# Covering an Oily Patch with a Polar Rim: A Minibinder Against a Nostoc Methyltransferase

How does a small helical protein hold on to a surface that is greasy in the middle and polar at the edge? The target is a class I SAM-dependent methyltransferase from an unclassified Nostoc, one of a family of enzymes that transfer methyl groups from S-adenosylmethionine. Its site has an oily floor, with L63, I65, V96, A98, F169 and V171 on strands and L7, Y8 and M11 on a helix. Around that floor sit groups that want polar partners: R37, Q115, S119, Q123 and N166. A binder has to cover the first set without stranding the second.

Target: MGAGTGLYAGMVQAVFPNAEFTLLDLAAEMLEKAKSRFRKMGKSPRILIGDYVETDITGAYDLVISALSIHHLSDADKECLYQRIYNVLNPGGMFVNADQVLGKTPNLEKLYRQQWLNSVCAQGISNEELKAAQKRMQYDRMATLDIQLAWLEAAGFQDVDCWYKNFSFAVFGGRKASI

Starting design: SSLESAIAKLSQALAELRENNPKSRKKAIEAIKAVRKEAKKEIKDPDSVKEFDKPLDELEKDVKNSSASGGSFLFLIKILAIYFLFVRFLNFPQ

Structure prediction before any mutation:
């Protein structure tokens, strides 16, 4: 769900039609779907297959966008990745992360989970589908928004902020200072 | 899905949005309306439809009042919010 299927990357490309794209994912077959989507738009993105943390990402970037993928990483790997993202950004470049965040308190996390349950039940899912989804969710390694903003600041990002939040969903990031 | 297709068409319309081109602005506004229509069909929870409408309303306001072409950070944030809500409300089992 990061860059894999390419749906959100295609949406970003539509907003920035002149941008050169590099797509990174662990799953080669997910990147093939993303590549097909970009070909329908007349684009040929650069493709990198690998672990977000382990892959040596070459180049320099004006914008790094991640969606619905970083929350699977351990806290240590999240911190490491944010530092690596900072290092590959050009001066004045930005990182944007659209991801799930842990509730700041146990009560807030309960509220977020209840809101999610109410929404999916209103959609009429089966009990089997609900149980399967809850089983997948127990492997999530979400961190709070506050600690993730602090990790971005520690990596050297400026203008660290959250620009959108809907319960556990947040869009947040930072900027590398201009020279 | 029909909503996914409508979101993809909205993205294309935003890419074609140009300052001083009323047809490109009208096309983007019609694409927003199509996303809103498909969201109402596919999202059954009224509160979730309301949350989906928020970034759409903000995007429509920007399109109507913008003198800029596509390629703004604000458009990016709103598109990601729309994608997020799509995944949250409809990526869960049908």
């Amino acid at each position: 769900m990061g860059a894999g299927t390419g749906l959100y990357a295609g949406m970003v490309q539509a907003v920035f039609p002149n941008a050169e794209f590099t797509l990174l994912d662990l799953a080669a077959e997910m990147l093939e779907k993303a590549k097909s989507r970009f070909r329908k738009m007349g684009k040929s993105p650069r493709i990198l297959i690998g672990d977000y943390v382990e892959t040596d990402i070459t180049g320099a970037y004006d914008l790094v966008i991640s969606a619905l993928s970083i929350h699977h990483l351990s806290d240590a790997d999240k911190e490491c990745l944010y530092q690596r993202i900072y290092n590959v950004l050009n001066p004045g470049g930005m990182f944007v992360n659209a991801d799930q965040v842990l509730g700041k308190t146990p009560n807030l996390e309960k509220l977020y989970r209840q809101q999610w349950l109410n929404s999916v039940c209103a959609q009429g899912i089966s009990n089997e589908e609900l149980k399967a989804a809850q089983k997948r969710m127990q492997y999530d390694r979400m961190a709070t928004l506050d600690i993730q903003l602090a990790w971005l600041e520690a990596a050297g990002f400026q203008d660290v902020d959250c620009w959108y939040k809907n319960f556990s969903f947040a869009v947040f990031g930072g900027r590398k200072a201009s020279i | 899905s029909s909503l996914e297709s409508a979101i993809a068409k909205l993205s294309q319309a935003l890419a074609e949005l140009r300052e001083n081109n009323p047809k490109s602005r009208k096309k983007a506004i019609e694409a927003i309306k199509a996303v809103r229509k498909e969201a109402k069909k596919e999202i059954k929870d009224p509160d979730s439809v309301k949350e989906f409408d928020k970034p759409l309303d903000e995007l429509e306001k920007d399109v109507k009042n913008s003198s800029a072409s596509g390629g703004s950070f604000l458009f990016l944030i709103k598109i990601l919010a729309i994608y997020f809500l799509f995944v949250r409300f409809l990526n869960f089992p049908q």

The structures and the binding outcomes are all computed from modelled complexes of target and binder, and none has been measured.

In the starting model, the binder's helix 4 lies over the oily floor, while helices 1, 2 and 3 reach the rim. Each step changes the reference, meaning the best design so far, and only a predicted improvement replaces it.

## Helix 1 and the two ends of helix 4

Step 1: what do a larger residue on helix 1 and a smaller one at the start of helix 4 do? The substitutions are A15M and F73S. A15 packs against the target's A14 and shares a backbone hydrogen bond with it, and F73 packs on the target's M94 and W163.

Result: predicted affinity decreases, and the reference stays. The model finds no reliable placement for the variant, so its new contacts are unknown. Serine offers little oily surface to M94 and W163, which may contribute, but M15 changes at the same time.

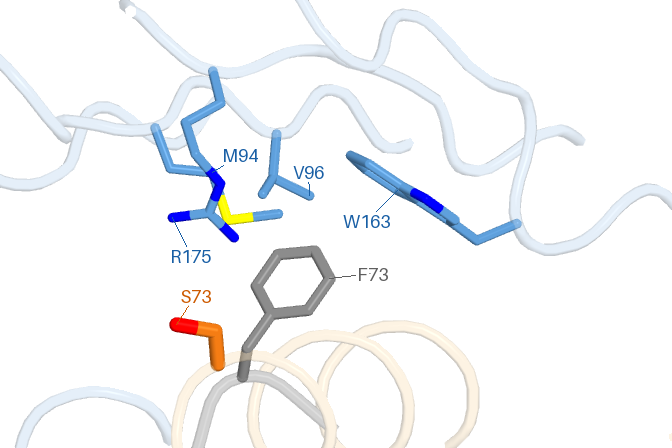
Close-up of F73S, with the old side chain in gray, the new one in orange and target residues M94, V96, W163 and R175 in blue. Dashes in these pictures mark polar contacts in a single prediction; the text goes by what most predictions agree on, which may be fewer bonds.

Step 2: can two positions with no steady target contact be put to work? The substitutions are A8L on helix 1 and P93H in the tail after helix 4.

Result: predicted affinity stays about level, so the reference is kept. L8 now packs on the target's G10, but H93 still finds nothing steady. Elsewhere, L80 gains Y8 and V96 and Y83 gains A67, while A15 loses A14, F84 loses V171, and G71 loses its backbone hydrogen bond with V15. The gains and losses may roughly cancel.

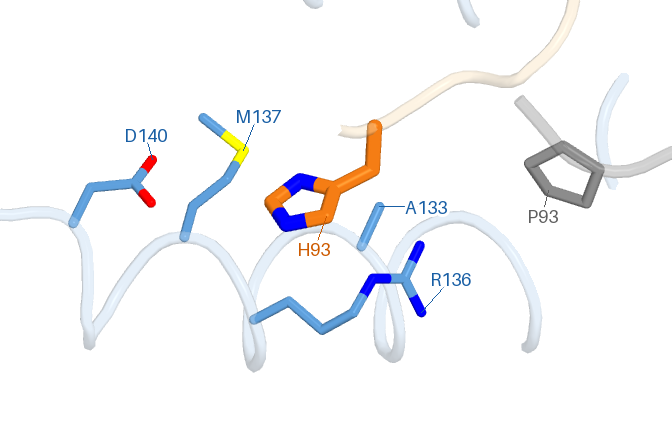
Close-up of P93H, with the old binder laid onto the new pose, near target residues A133, R136, M137 and D140.

## The polar rim around Q123 and N166

Step 3: does the rim accept more aromatic surface? The substitutions are I43F and E51Y. I43, in a loop, only brushes the target's Q123, while E51, on helix 3, makes a hydrogen bond to N166.

Result: the pair is predicted to impair binding and is set aside. No dependable pose emerges. Tyrosine is bulkier than glutamate and carries no charge, so it may not replace the bond to N166, though I43F could also play a part.

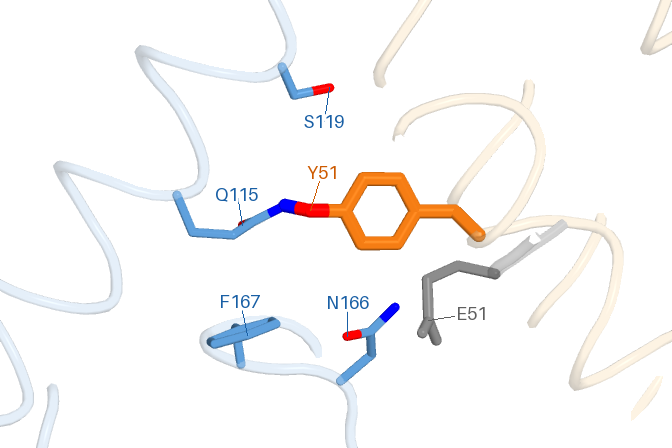
Close-up of E51Y beside target residues Q115, S119, N166 and F167.

Step 4: what if position 51 stays charged but with the opposite sign? The substitutions are E42V and E51K. E42, on helix 2, bonds to Q123 through its backbone, and E51 again starts with its hydrogen bond to N166.

Result: predicted affinity decreases once more, and the reference holds. The variant has no trustworthy pose. The reversed charge at 51 may be unwelcome, but the contacts do not single out a cause.

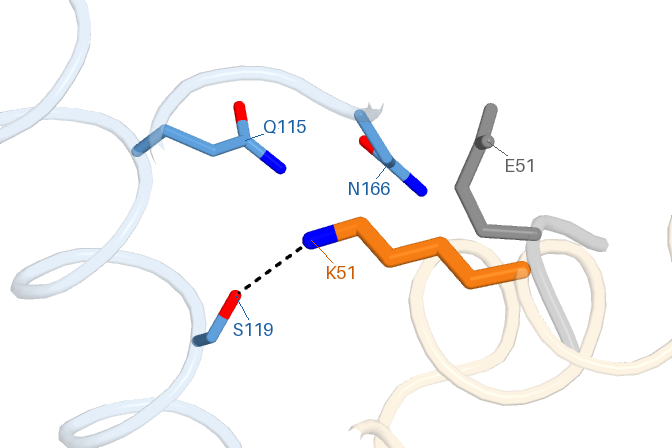
Close-up of E51K beside target residues Q115, S119 and N166.

## The middle of helix 4

Step 5: how much polarity can helix 4 take on? The substitutions are A81R, F84Y and F89H. A81 packs on the target's Y164 and F89 on S119. F84 reaches furthest, touching L68, A98, D99, F169, A170 and V171.

Result: there is no clear change in predicted affinity, and the reference is unchanged. R81 still packs on Y164, Y84 keeps only L68 and F169, and H89 merely grazes Q123. Helix 1 loses E4's contact with L7 and its salt bridge with R37, and L76 loses F16. In return, the side chain of S11 bonds to the backbone of M11, F75 meets V15 and Y83 meets A67. This mixed exchange is consistent with a level result.

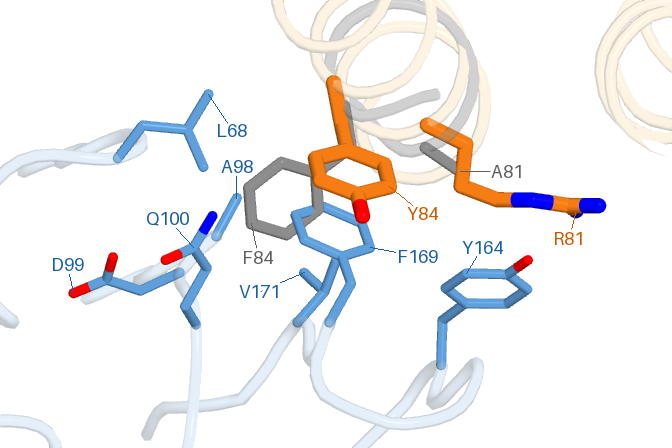
Close-up of F84Y and A81R among target residues L68, A98, D99, Q100, Y164, F169 and V171.

Step 6: what follows when a charge, a proline and a small oily residue arrive together? The substitutions are L80D, R88P and E51V. L80 packs on the target's I65 and V171. R88 hydrogen-bonds to Q115 and packs on F169, and E51 bonds to N166.

Result: predicted affinity decreases sharply, and the reference remains. The model gives no reliable pose. A charged aspartate suits the oily surroundings of L80 poorly, and this is one likely cost among three changes that cannot be separated.

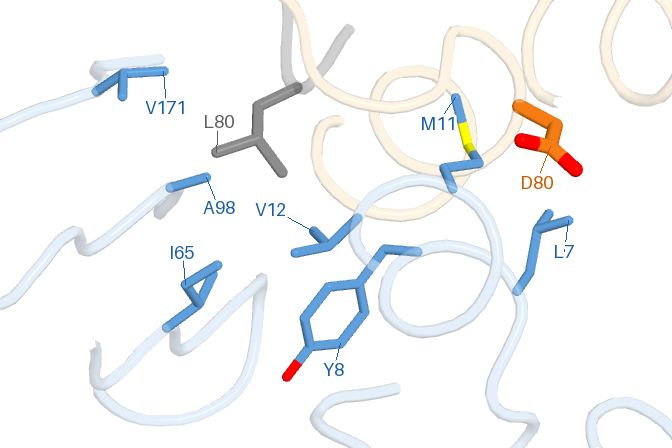
Close-up of L80D, laid onto the earlier design's pose, near target residues L7, Y8, M11, V12, I65, A98 and V171.

Step 7: what if two neighbouring aromatics are trimmed, one of its hydroxyl and the other of its ring? The substitutions are Y83F and F84L. Y83 packs on the target's L7, Y8, M11 and L68, and F84 covers the same broad patch as in step 5.

Result: the pair is predicted to improve binding by a large margin and becomes the new reference. The pose shifts. F83 now packs on T22, L23 and L26, while L84 keeps L68, A98 and F169. L85 gains N166 and F92 gains Q123, though E4 loses both L7 and R37, and L76 loses V12. Removing a polar hydroxyl from an oily setting may help, but the two substitutions share the credit.

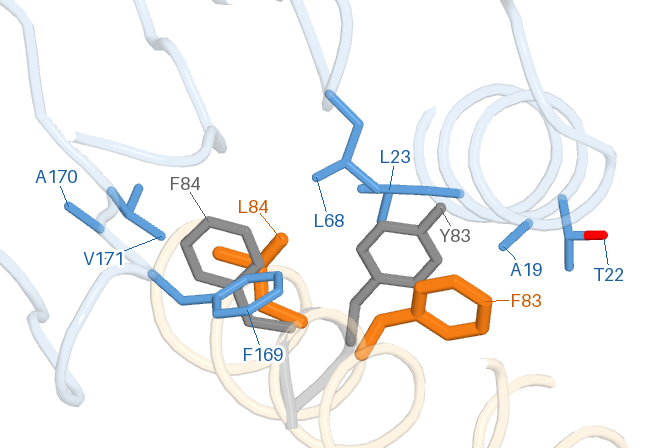
Close-up of F84L and Y83F, with the old binder laid onto the new pose, near target residues A19, T22, L23, L68, F169, A170 and V171.

## From helix 1 across the loop to helix 4

Step 8: can the shifted pose take new side chains on both helices? The substitutions are S11Y, I77N and L85M. S11 barely meets the target's L26 and M30, I77 packs on W163 and V171, and L85 packs on Y164 and N166.

Result: predicted affinity falls far below the reference, which stays. No settled pose is found. Polar asparagine is a poor match for the oily contacts of I77, although the other two changes may matter as well.

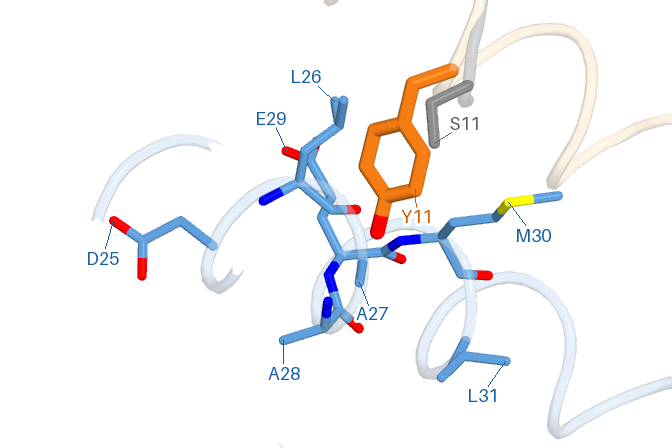
Close-up of S11Y, laid onto the earlier design's pose, near target residues D25, L26, A27, A28, E29, M30 and L31.

Step 9: is there room for more aromatic bulk? The substitutions are I43T, G70F and L80F. I43 has only a glancing contact with Q123, G70 bonds to the target's R37 through its backbone, and L80 packs on L23, A98 and V171.

Result: the set is predicted to impair binding severely and is not kept. Its placement is unresolved. Phenylalanine is larger than leucine and may not fit at 80, but G70F adds bulk too, so the cause remains open.

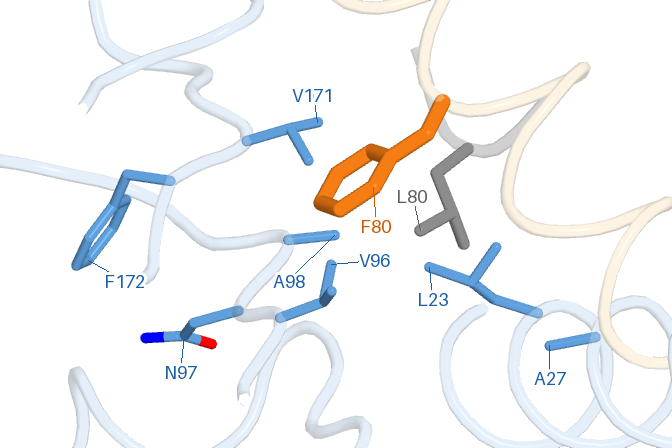
Close-up of L80F, laid onto the earlier design's pose, near target residues L23, A27, V96, N97, A98, V171 and F172.

Step 10: does position 83 need a ring, and can position 92 carry a hydroxyl? The substitutions are F83L and F92Y. F83 packs on the target's T22, L23 and L26. F92, just past helix 4, packs on V120, Q123 and I125, and its backbone bonds to R136.

Result: predicted affinity decreases, and the reference stands. L83 keeps L23 and L26 but loses T22. Y92 keeps V120 and I125 but loses Q123 and the bond to R136. Leucine lacks the flat aromatic surface of phenylalanine, which may explain part of the loss.

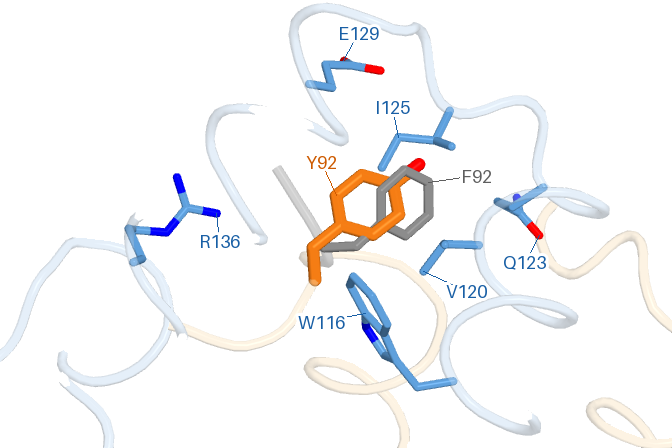
Close-up of F92Y among target residues W116, V120, Q123, I125, E129 and R136.

Step 11: how do charges on helix 1 and in the loop fare? The substitutions are S11D, L14V and G70R. S11 lightly touches L26 and M30, L14 packs on M30, and the backbone of G70 bonds to R37.

Result: a large drop in predicted affinity leaves the reference in place. Again the pose is unreliable. R70 would put a positive charge near the target's own R37, a plausible source of repulsion, but not one this step isolates.

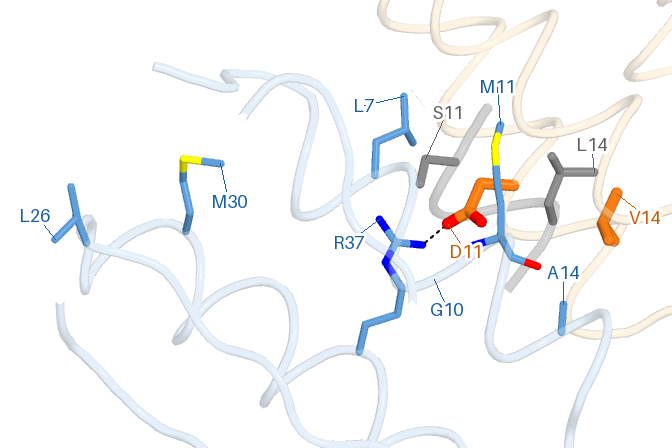
Close-up of S11D and L14V near target residues L7, G10, M11, A14, L26, M30 and R37.

Step 12: does extra oily length help at the loop and on helix 4? The substitutions are S69M and V87L. S69 hardly meets the target's R37, and V87 packs on L68.

Result: binding is predicted to be much weaker, and the reference is retained. The model yields no firm pose. Leucine is as oily as valine, so the known contacts do not explain the size of the loss.

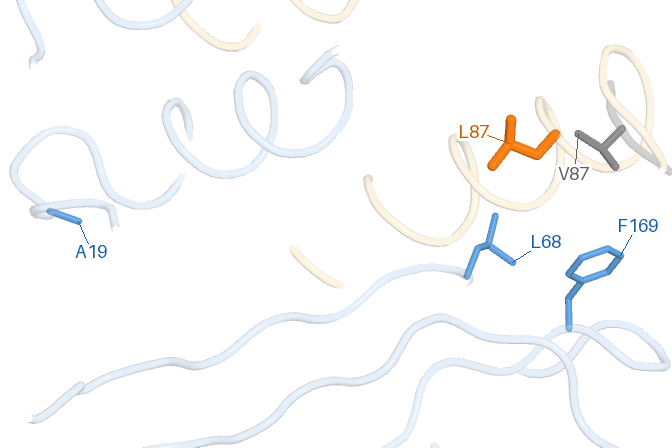
Close-up of V87L near target residues A19, L68 and F169.

## Helix 1 and helix 4 side by side

Step 13: what if the ring moves from position 83 to position 84? The substitutions are F83A and L84F. F83 packs on T22, L23 and L26, and L84 on L68, A98 and F169.

Result: predicted affinity decreases by a wide margin, so the reference is unchanged. A83 touches Y8 and M11. F84 keeps its earlier contacts, adds D99 and bonds to Y8 through its backbone, but L80 loses A98 and L85 loses N166. Alanine probably leaves too little oily surface at 83, though L84F may also contribute.

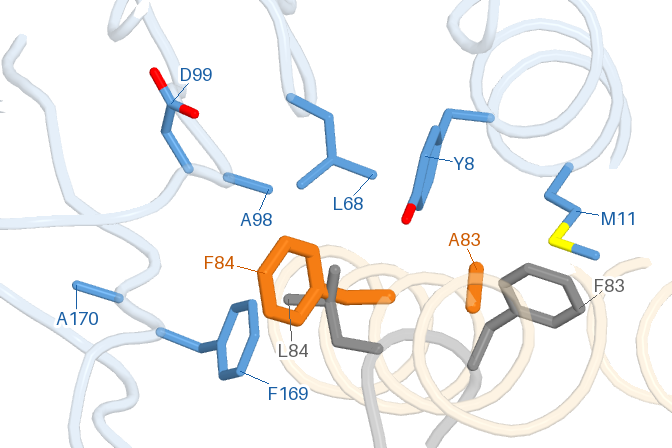
Close-up of L84F and F83A near target residues Y8, M11, L68, A98, D99, F169 and A170.

Step 14: can position 80 carry a positive charge? The substitutions are R18Q, I43T and L80R. R18 only brushes R37, I43 only brushes Q123, and L80 packs on L23, A98 and V171.

Result: the set is predicted to impair binding badly, and the reference stays. No dependable placement appears. A charged arginine is an unlikely partner for the oily neighbours of L80, which may account for much of the loss.

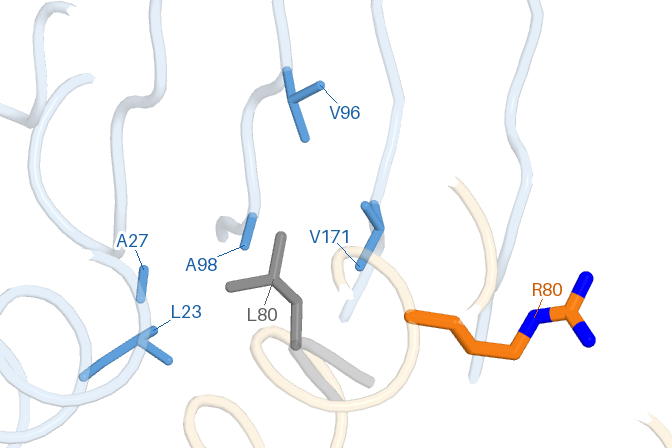
Close-up of L80R, laid onto the earlier design's pose, near target residues L23, A27, V96, A98 and V171.

Step 15: can both small alanines be enlarged? The substitutions are A15I and A81E. A15 packs on the target's M30 and K33, and A81 on Y164.

Result: predicted affinity is far lower, and the reference is kept. The pose shifts, with I15 on Q13, A14 and M41, and E81 still on Y164. R18 gains P17 and L84 gains Y164, but L76 loses I65, L80 loses A98 and L85 loses N166. The bulk of isoleucine may push helix 1 out of place, although A81E changes too.

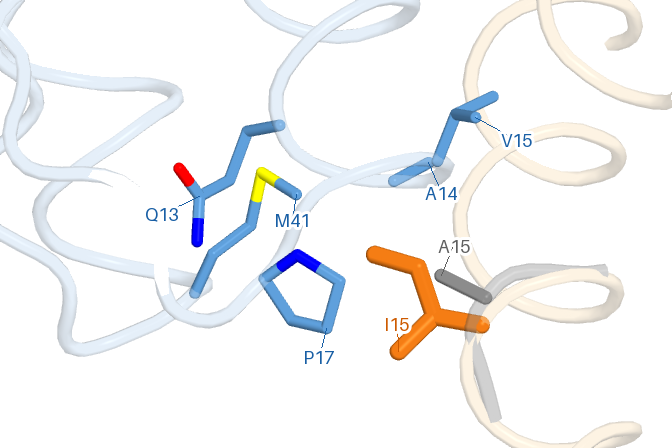
Close-up of A15I, with the old binder laid onto the new pose, near target residues Q13, A14, V15, P17 and M41.

Step 16: what do a larger residue on helix 1 and two conservative changes late in helix 4 bring? The substitutions are A8L, R88K and L90V. A8 barely meets L26. R88 bonds to N166 and packs on F167 and F169, and L90 packs on Q123.

Result: predicted affinity increases, and this design becomes the reference. L8 packs on L7 and G10. K88 bonds to both Q115 and N166 and keeps F169, while V90 has no steady contact. E4 and F83 each gain L7, and L84 gains A170. The added oily surface of L8 near L7 may help, but the three changes are not separated.

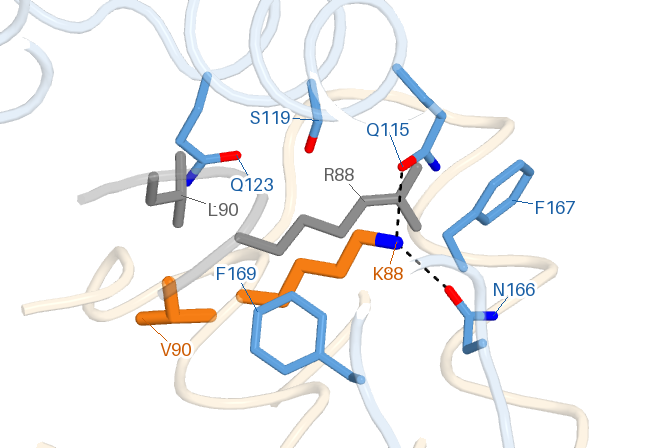
Close-up of R88K and L90V near target residues Q115, S119, Q123, N166, F167 and F169.

The design from step 16 is the overall best, with a large predicted gain over the start. It carries A8L, Y83F, F84L, R88K and L90V.

Final design: SSLESAILKLSQALAELRENNPKSRKKAIEAIKAVRKEAKKEIKDPDSVKEFDKPLDELEKDVKNSSASGGSFLFLIKILAIFLLFVKFVNFPQ

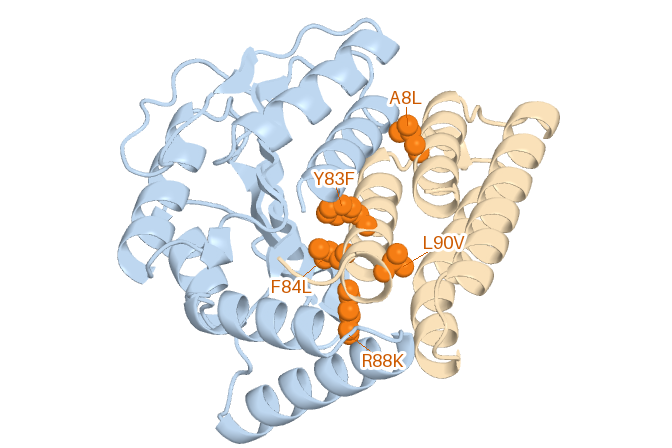
The whole final complex, with the target in pale blue, the binder in pale orange, and the side chains that differ from the start as orange spheres.

## What this target wants from a binder

The predictions favor an oily, well-fitted helix 4. Position 80 does best as leucine: aspartate, arginine and phenylalanine all appear in sets predicted to be much worse. Position 83 favors phenylalanine, which in the final model packs on G4, L7, Y8, M11 and L68, while leucine and alanine appear in weaker sets. Leucine at 84 belongs to both improved designs, always beside F83, so its own share is unknown. F73 and I77, which meet W163, are best left oily, and V87 is best left as it is.

At the rim, the predictions favor groups that can form hydrogen bonds. E51 pairs with N166, and tyrosine, lysine and valine there all come in losing sets. At 88, a long, positively charged side chain reaches Q115 and N166 while packing on F169. Lysine is in the best design, and proline is in a set that fares far worse.

On helix 1, leucine at 8 looks useful, though it made no clear difference in its first setting. Position 15 is best kept small, since methionine and isoleucine both come with losses. In the loop, G70 is best left alone, because phenylalanine and arginine both accompany large losses.

What the predictions warn against is charge on the oily floor and added bulk where the fit is already close. Most substitutions were made in groups, so these are leanings to test one position at a time.